# Fitting a nanobody to a gamma-butyrobetaine hydroxylase-like domain

A phenylalanine on a short helix is the landmark of this site, with several nanobody side chains gathered around it. It belongs to the target, a gamma-butyrobetaine hydroxylase-like N-terminal domain-containing protein from Acinetobacter, and the binder is a 123-residue VHH. The structures and binding effects are all computed rather than measured, so they may be mistaken.

Target sequence: MQVKPSDIQFDTEHNLIHFVWENEKTVTLSHDQLRQSCPCAFCRYNKIKKLPVTLVEHVHVVELNSQGYGAQICFSDGHDKGIFPWIYIKNMS

Starting nanobody: QVQLVESGGGLVQPGGSLRLSCAASGRDFSKHDFNWVRQPPGKGLEWVSGIKDDGSRTVYADSVEGRFTIIRDNDKKMVYLQMTSLKTEDTAVYYCAKDIYYGDDDRVYFSSEGQGTQVTVSS

Here is the predicted structure of the unmutated complex.
């Protein structure tokens, strides 16, 4: 069972999101980093097939919904099917 | 939360056909992408096919493309997998999943309460 962060902080001045685990490191990610790392089936398929990626400037997280084992993260480009497991986020740079 | 129940599996000869069904309950069926994943004997989960929430795009693993068709019926809250030209390597337990993700180990994961449906392709 993956441990969810104790706090998720939206830093709107710098367009960053801080995922905080008590007594552990904080993982800080940009909105673009999250979008490029979306682990959903269609994003995975596109990556495997090396399909052209439409460049979307300044993608922003518009919604984040906790799902127990991870977060559904919805983006301003309409992409909203990605569920990011907490361990997956924790292992991102 | 959506509950998923798979059915339609069975024993079939190579070259045969089966149609798997996935019955969903819950109120947000039309808001979810759906996928079929399978677990061959002694192996990990393998993604098979996916369909967008509005049905506008279907995608298939290379191993099944041209042989399998994923279909959804939002009115009946059903997802199907029409399988043709079945091969022995298609033997697996098949699961319907609304959300899947890939871990660092490149394995597919999903949260599903279904038991899956067994497909056995053997002469």
């Amino acid at each position: 069972m993956q441990v969810k962060p104790s706090d998720i902080q939206f830093d709107t001045e710098h367009n960053l999101i801080h995922f905080v685990w008590e007594n552990e490191k904080t993982v800080t990610l940009s909105h673009d980093q999250l979008r490029q790392s979306c682990p959903c089936a269609f994003c995975r398929y596109n990556k495997i097939k090396k399909l052209p990626v439409t460049l979307v400037e300044h993608v922003h997280v518009v919604e984040l919904n906790s799902q127990g084992y991870g977060a559904q993260i919805c983006f301003s480009d309409g992409h909203d099917k990605g569920i990011f497991p907490w361990i997956y986020i924790k292992n991102m740079s | 939360q959506v509950q998923l129940v798979e059915s339609g599996g069975g024993l079939v000869q190579p070259g045969g056909s089966l149609r798997l069904s996935c019955a969903a309950s819950g109120r947000d069926f039309s808001k979810h992408d759906f996928n079929w994943v399978r677990q061959p004997p002694g192996k990990g989960l393998e993604w098979v096919s996916g369909i967008k929430d509005d049905g506008s795009r279907t995608v298939y693993a290379d191993s099944v493309e041209g042989r399998f068709t994923i279909i959804r019926d939002n009115d009946k809250k059903m997802v199907y997998l029409q399988m043709t030209s079945l091969k022995t390597e298609d033997t697996a337990v098949y699961y319907c999943a609304k959300d899947i993700y890939y871990g660092d180990d490149d394995r597919v994961y999903f949260s599903s309460e279904g038991q899956g449906t067994q497909v056995t392709v053997s002469s």

Numbering runs sequentially along each chain, with no antibody scheme. The landmark is target F42, surrounded at the start by binder D33, K52, R57 and V59. Binder W47 and V59 lie against target Y45, while binder D53, D62 and D106 pair with target K81, K49 and R44, respectively. The nanobody's CDR3 loop reaches across target P39, A41, Y69, I83 and P85 to N91. Each variant is built on and compared with the best design so far, the incumbent.

## 1. V59P + I100L

V59P + I100L is predicted to weaken binding, so the starting design stays. Binder V59 originally rests on target F42 and Y45, and binder I100 on target A41, but the variant cannot be placed reliably. Proline may disturb the strand around position 59, though its effect cannot be separated from the leucine's.

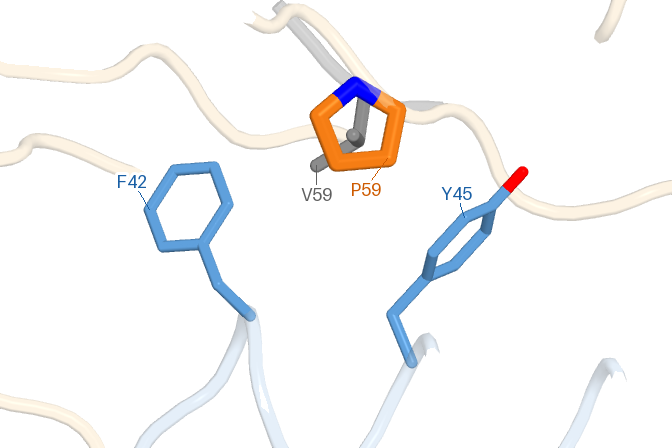
V59P beside target F42 and Y45, with the old side chain gray, the new one orange and target residues blue. Dashes in these pictures mark polar contacts in a single prediction; the description keeps to bonds found in a majority of the models.

## 2. I100H + Y102E

The calculation disfavors I100H + Y102E, and the pair is dropped. In the incumbent, these binder positions lean on target A41 and R44. Glutamate might seem a natural partner for arginine, but no dependable arrangement emerges to show a salt bridge. Making both positions more polar may cost useful packing.

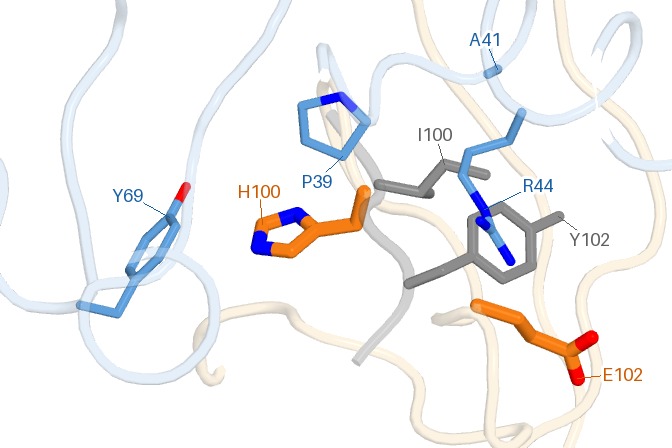
I100H + Y102E with target P39, A41, R44 and Y69.

## 3. V59F + I100M

With V59F + I100M, binding is predicted to diminish, and the incumbent holds. The complex is too uncertain to read new contacts from. A ring against target F42 and Y45 and a longer chain against A41 could each cause crowding.

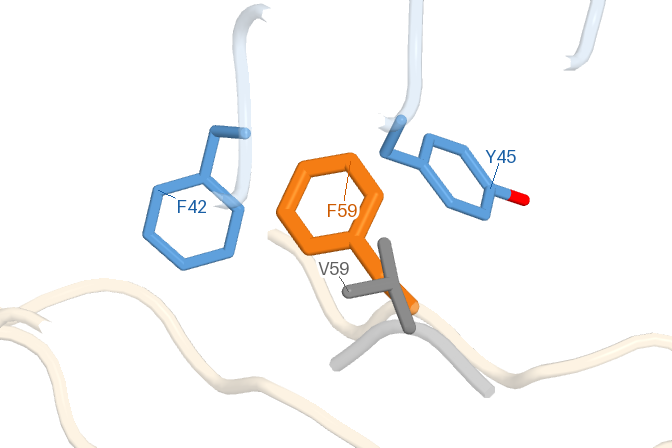
V59F next to target F42 and Y45.

## 4. I100V + D104Y

I100V + D104Y is predicted to strengthen binding greatly and becomes the incumbent. Valine keeps the contact with target A41 using one carbon fewer. At binder 104, a hydrogen bond to target N91 gives way to a ring lying against Y88, N91 and M92.

Elsewhere, binder W47 reaches target A41, and binder K31 gains a backbone hydrogen bond to target K81. The smaller valine may let the surfaces settle together, or the tyrosine may add useful buried area. This variant cannot tell us which.

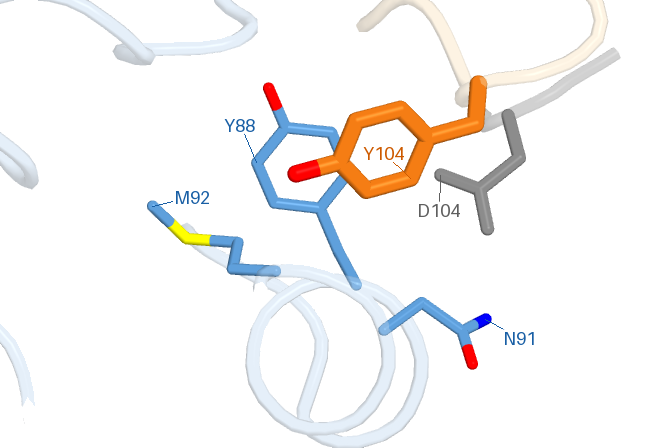
D104Y with target Y88, N91 and M92.

## 5. D53T + Y102H

D53T + Y102H is strongly disfavored by the calculation and is set aside. Threonine cannot keep the salt bridge from binder D53 to target K81. Histidine replaces a tyrosine that lies on target R44 and shares a main-chain hydrogen bond with P39. Either swap could matter, and there is no trustworthy model of the new interface.

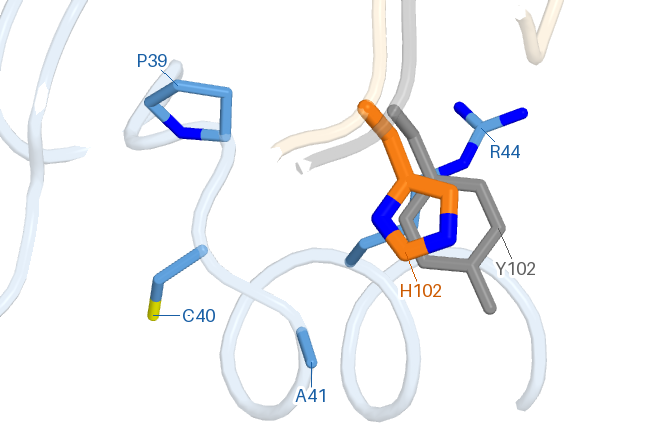
Y102H among target P39, C40, A41 and R44.

## 6. K31Q + K52F

The swaps K31Q + K52F are predicted to be very damaging, and neither is kept. Binder 31 loses its backbone hydrogen bond to target K81, while F52 touches target F42 much as the lysine did. Binder D33 gains a salt bridge to target K81, but packing is lost between binder D53 and that lysine, and between binder R57 and target F42. The new ring may be displacing its neighbors.

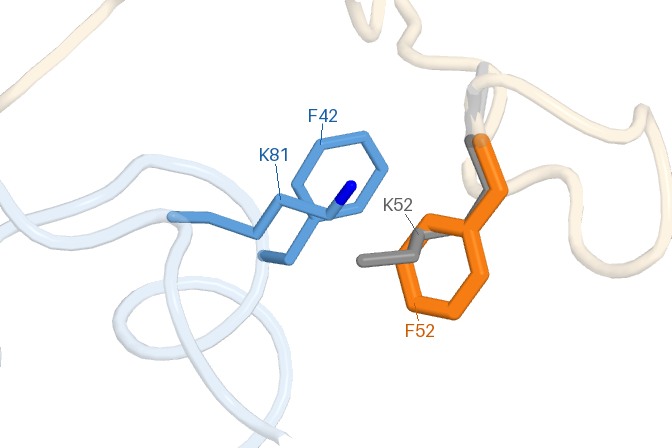
K52F near target F42 and K81.

## 7. Y102A

On its own, Y102A is predicted to weaken binding sharply, so tyrosine stays. Alanine retains the main-chain bond to target P39 and still touches R44. The losses appear nearby, where binder V100 leaves target A41 and binder Y104 leaves target M92. I infer that the ring helps brace the loop, besides covering more of the arginine than a methyl can.

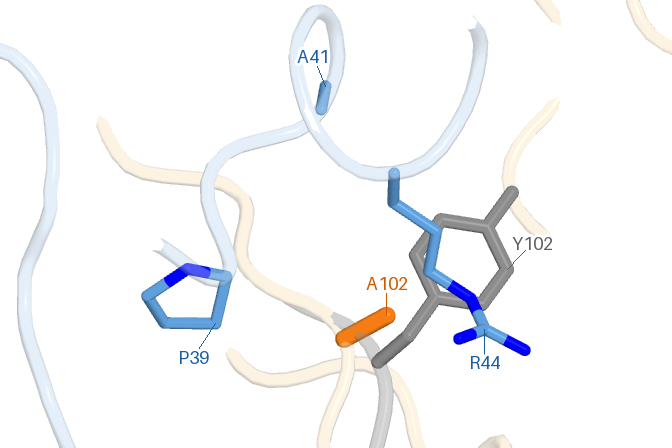
Y102A with target P39, A41 and R44.

## 8. N35Y + K52F

N35Y + K52F is predicted to diminish binding and is not carried forward. Binder N35 only grazes target A41, whereas tyrosine meets both A41 and F42. Binder F52 spans target F42 and K81, and binder D33 again pairs with that lysine.

Yet the losses of variant 6 recur: binder K31's hydrogen bond and D53's packing at target K81, and binder R57's packing on target F42. That casts suspicion on the shared K52F without isolating it.

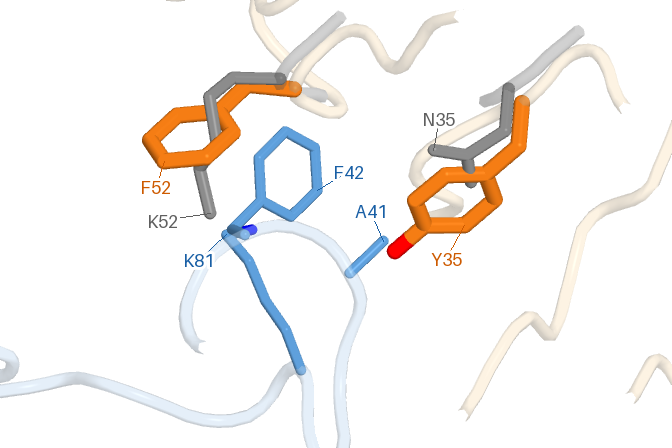
N35Y + K52F around target A41, F42 and K81.

## 9. Y102E + D106S

The calculation heavily disfavors Y102E + D106S, leaving the incumbent in place. Both original residues engage target R44, the tyrosine by packing and the aspartate by a salt bridge. The variant's placement is unresolved, but glutamate apparently cannot stand in for both.

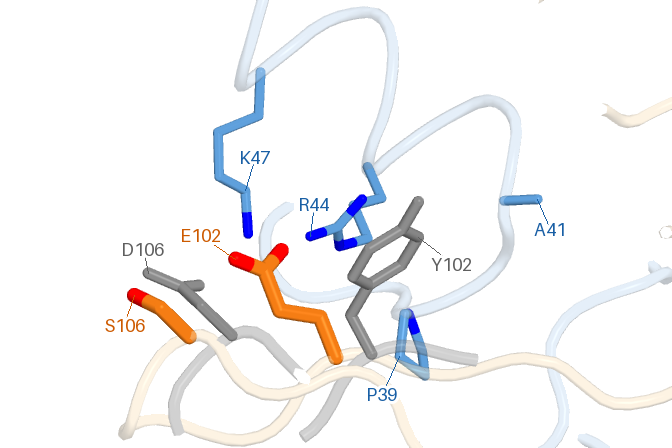
Y102E + D106S with target P39, A41, R44 and K47.

## 10. Y101D

Y101D is predicted to boost binding substantially and joins the incumbent. The tyrosine simply lay on target P39 and P85. Aspartate keeps those contacts, adds target Y69 and I83, and hydrogen-bonds to Y69 and to the backbone of C40 and I83. Backbone amides and a phenolic hydroxyl are good partners for a carboxylate, so this seemingly greasy patch probably holds a small anion-binding pocket.

Binder Y109 also settles onto target Y69 and P85, perhaps using room the old ring vacated. The gain comes despite lost packing of binder D53 on target K81 and binder Y104 on target M92.

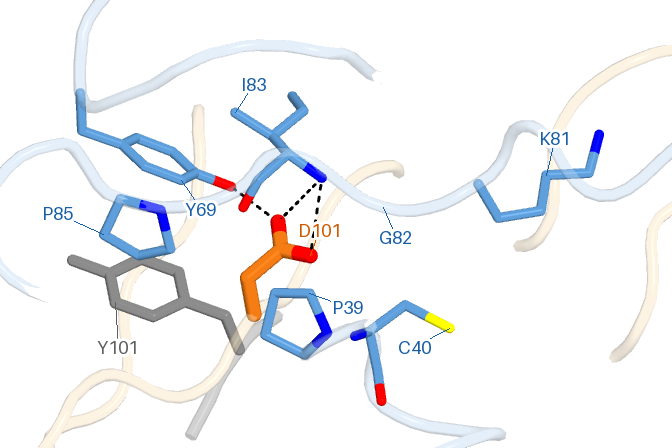
Y101D with target P39, C40, Y69, I83 and P85.

## 11. S111I

S111I is predicted to be tolerated, with no real gain, so serine remains. Isoleucine turns a glancing touch on target Y69 into proper packing. The contacts do not explain why this earns nothing.

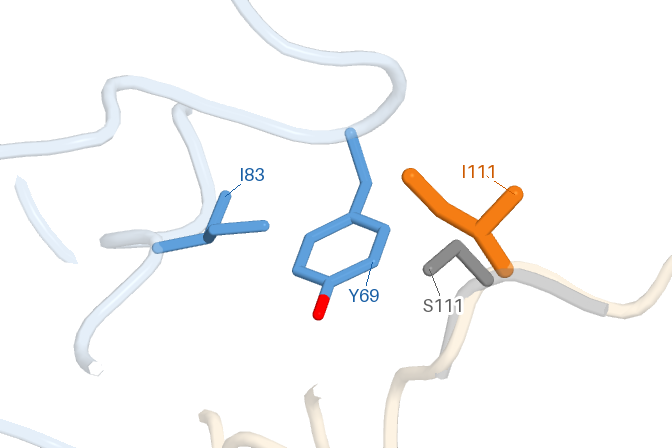
S111I beside target Y69 and I83.

## 12. D53Y + Y104F

Predicted binding is essentially unchanged by D53Y + Y104F, and the incumbent stands. Binder 53 gives up its salt bridge to target K81 and finds no lasting partner. Binder F104 spreads over target Y88, N91 and M92, where tyrosine now touched only N91. Binder Y102 also gains target A41, while binder D101 loses target P85. Gains and losses may cancel, or neither swap may matter much.

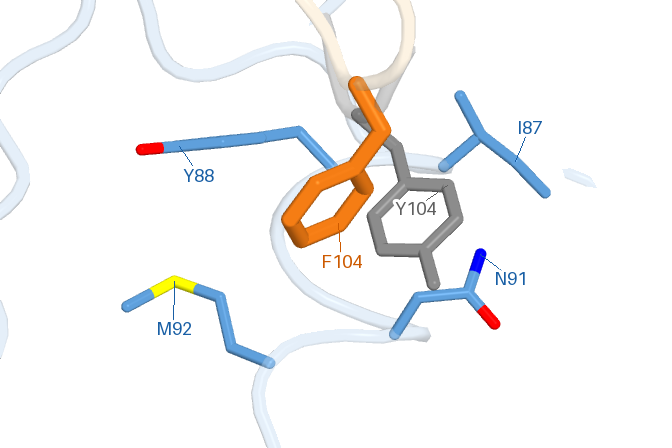
Y104F with target I87, Y88, N91 and M92.

## 13. R57N

The calculation is indifferent to R57N, and arginine is retained. The shorter asparagine still lies against target F42 but makes no hydrogen bond to N46. That bond seems to contribute little, as is common where water can substitute.

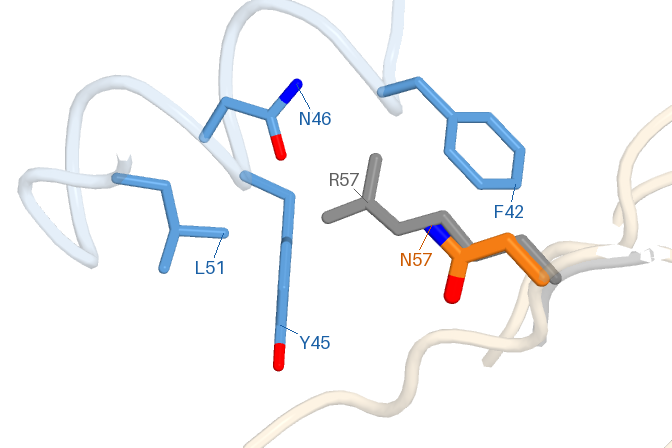
R57N near target F42, Y45, N46 and L51.

## 14. K31D + D101F

K31D + D101F is predicted to weaken binding severely and is discarded. Binder F101 rests on target P39 and P85 but cannot make the aspartate's hydrogen bonds, and binder Y109 comes away from target Y69 and P85. Binder D31 merely brushes target K81, with the backbone bond gone. Renewed contact between binder Y104 and target M92 does not compensate. Given variant 10, losing the carboxylate at 101 is the likelier main cause.

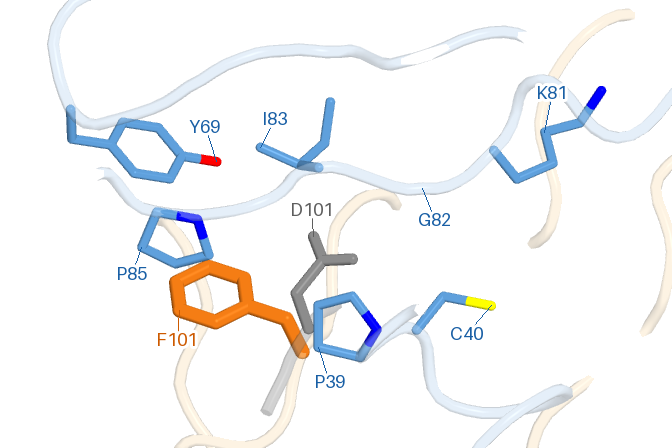
D101F with target P39, C40, Y69, I83 and P85.

## 15. Y102F + Y104D

Y102F + Y104D is predicted to be advantageous and becomes the incumbent. Binder F102 preserves the main-chain bond to target P39 and the packing on R44, and adds A41, a suitable neighbor for a nonpolar ring. Binder 104 returns to aspartate and its hydrogen bond with target N91, while binder D101 slips off target P85.

Neither swap can claim the credit alone. Still, a ring at 104 is evidently dispensable here, which hints that valine mattered in variant 4.

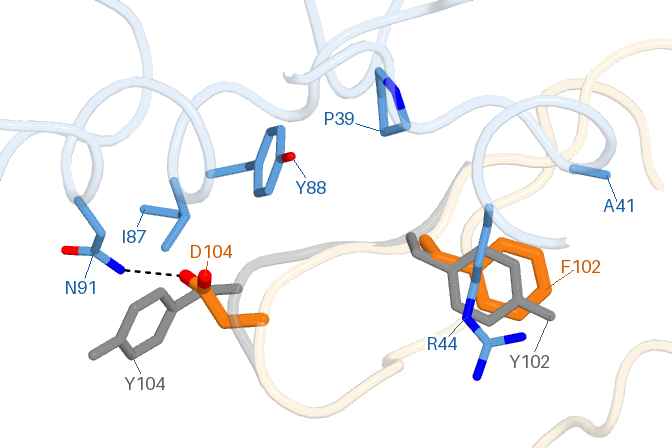
Y102F + Y104D with target P39, A41, R44, I87, Y88 and N91.

## 16. D53E + D101Y

Binding is predicted to diminish steeply with D53E + D101Y, so both aspartates stay. Binder E53 keeps the salt bridge to target K81 but brings its charge close to target D80. Binder Y101 touches target P39, Y69 and P85 without the aspartate's hydrogen bonds. Binder Y109 again loses its packing, and the incumbent's main-chain bond from binder V100 to target A41 breaks. The resemblance to variant 14 points to the ring at 101, with charge repulsion possibly adding to the cost.

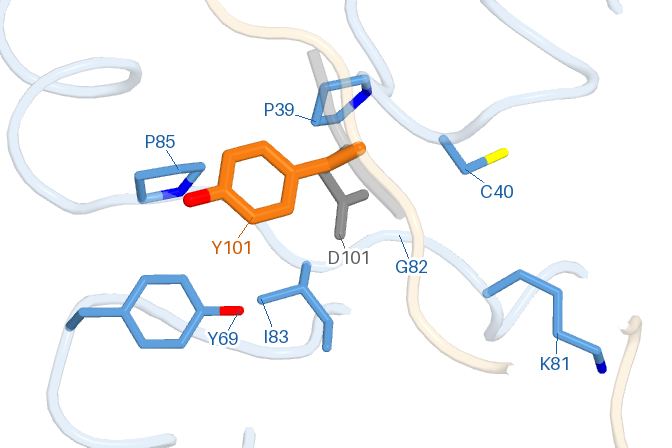
D101Y with target P39, C40, Y69, I83 and P85.

## 17. V100D

V100D is predicted to be highly damaging and is not adopted. Valine's backbone bonds to that of target A41, whereas the aspartate variant yields no reliable complex. A carboxylate here may be buried without partners, and it would sit between two others, binder D99 and D101.

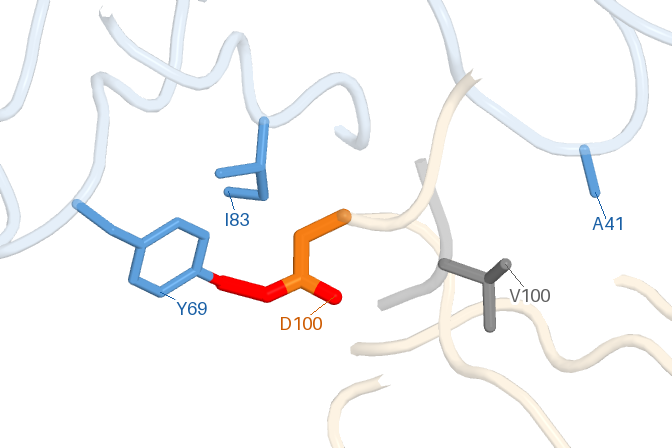
V100D near target A41, Y69 and I83.

## The resulting design

The best design is variant 15, which differs from the start by I100V + Y101D + F at position 102 (Y102F). It is predicted to bind far better than the starting nanobody, and its interface is modelled with confidence.

Final sequence: QVQLVESGGGLVQPGGSLRLSCAASGRDFSKHDFNWVRQPPGKGLEWVSGIKDDGSRTVYADSVEGRFTIIRDNDKKMVYLQMTSLKTEDTAVYYCAKDVDFGDDDRVYFSSEGQGTQVTVSS

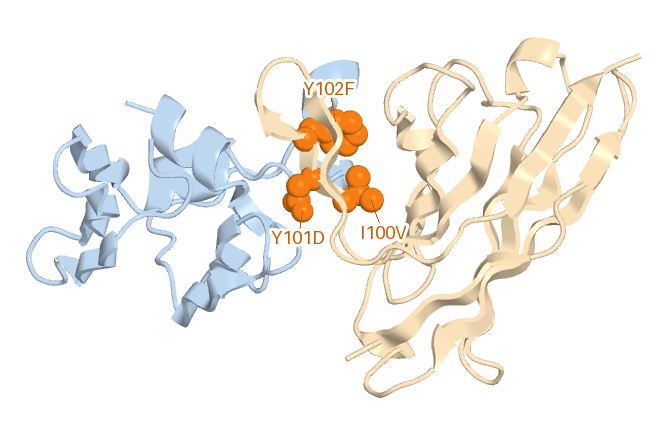
The whole final complex, with the target pale blue, the binder pale orange and the side chains that differ from the start as orange spheres.

## What this target wants

The predictions favor a CDR3 that bonds to the target's backbone around P39, C40 and A41. The clearest preference is for aspartate at binder 101, where it hydrogen-bonds to target C40, I83 and Y69 and appears to leave room for binder Y109. Beside it, they favor compact, nonpolar valine at 100 and a phenylalanine or tyrosine ring at 102 against target R44, which binder D106 also engages.

Around that core, the favored design keeps binder D33, W47, K52 and V59 against target F42 and Y45, and binder D62 paired with target K49. Binder positions 57, 104 and 111 look more permissive, and the salt bridge from binder D53 may be negotiable.

The calculations argue against a ring at binder 101, a negative charge at 100 and trimming 102 to alanine. Phenylalanine at 52, proline or phenylalanine at 59, and histidine or glutamate at 102 are also suspect, though they appear only in paired swaps. Extra packing alone is a poor guide to predicted binding at this site, where a small side chain with well-matched partners can do more than a large one.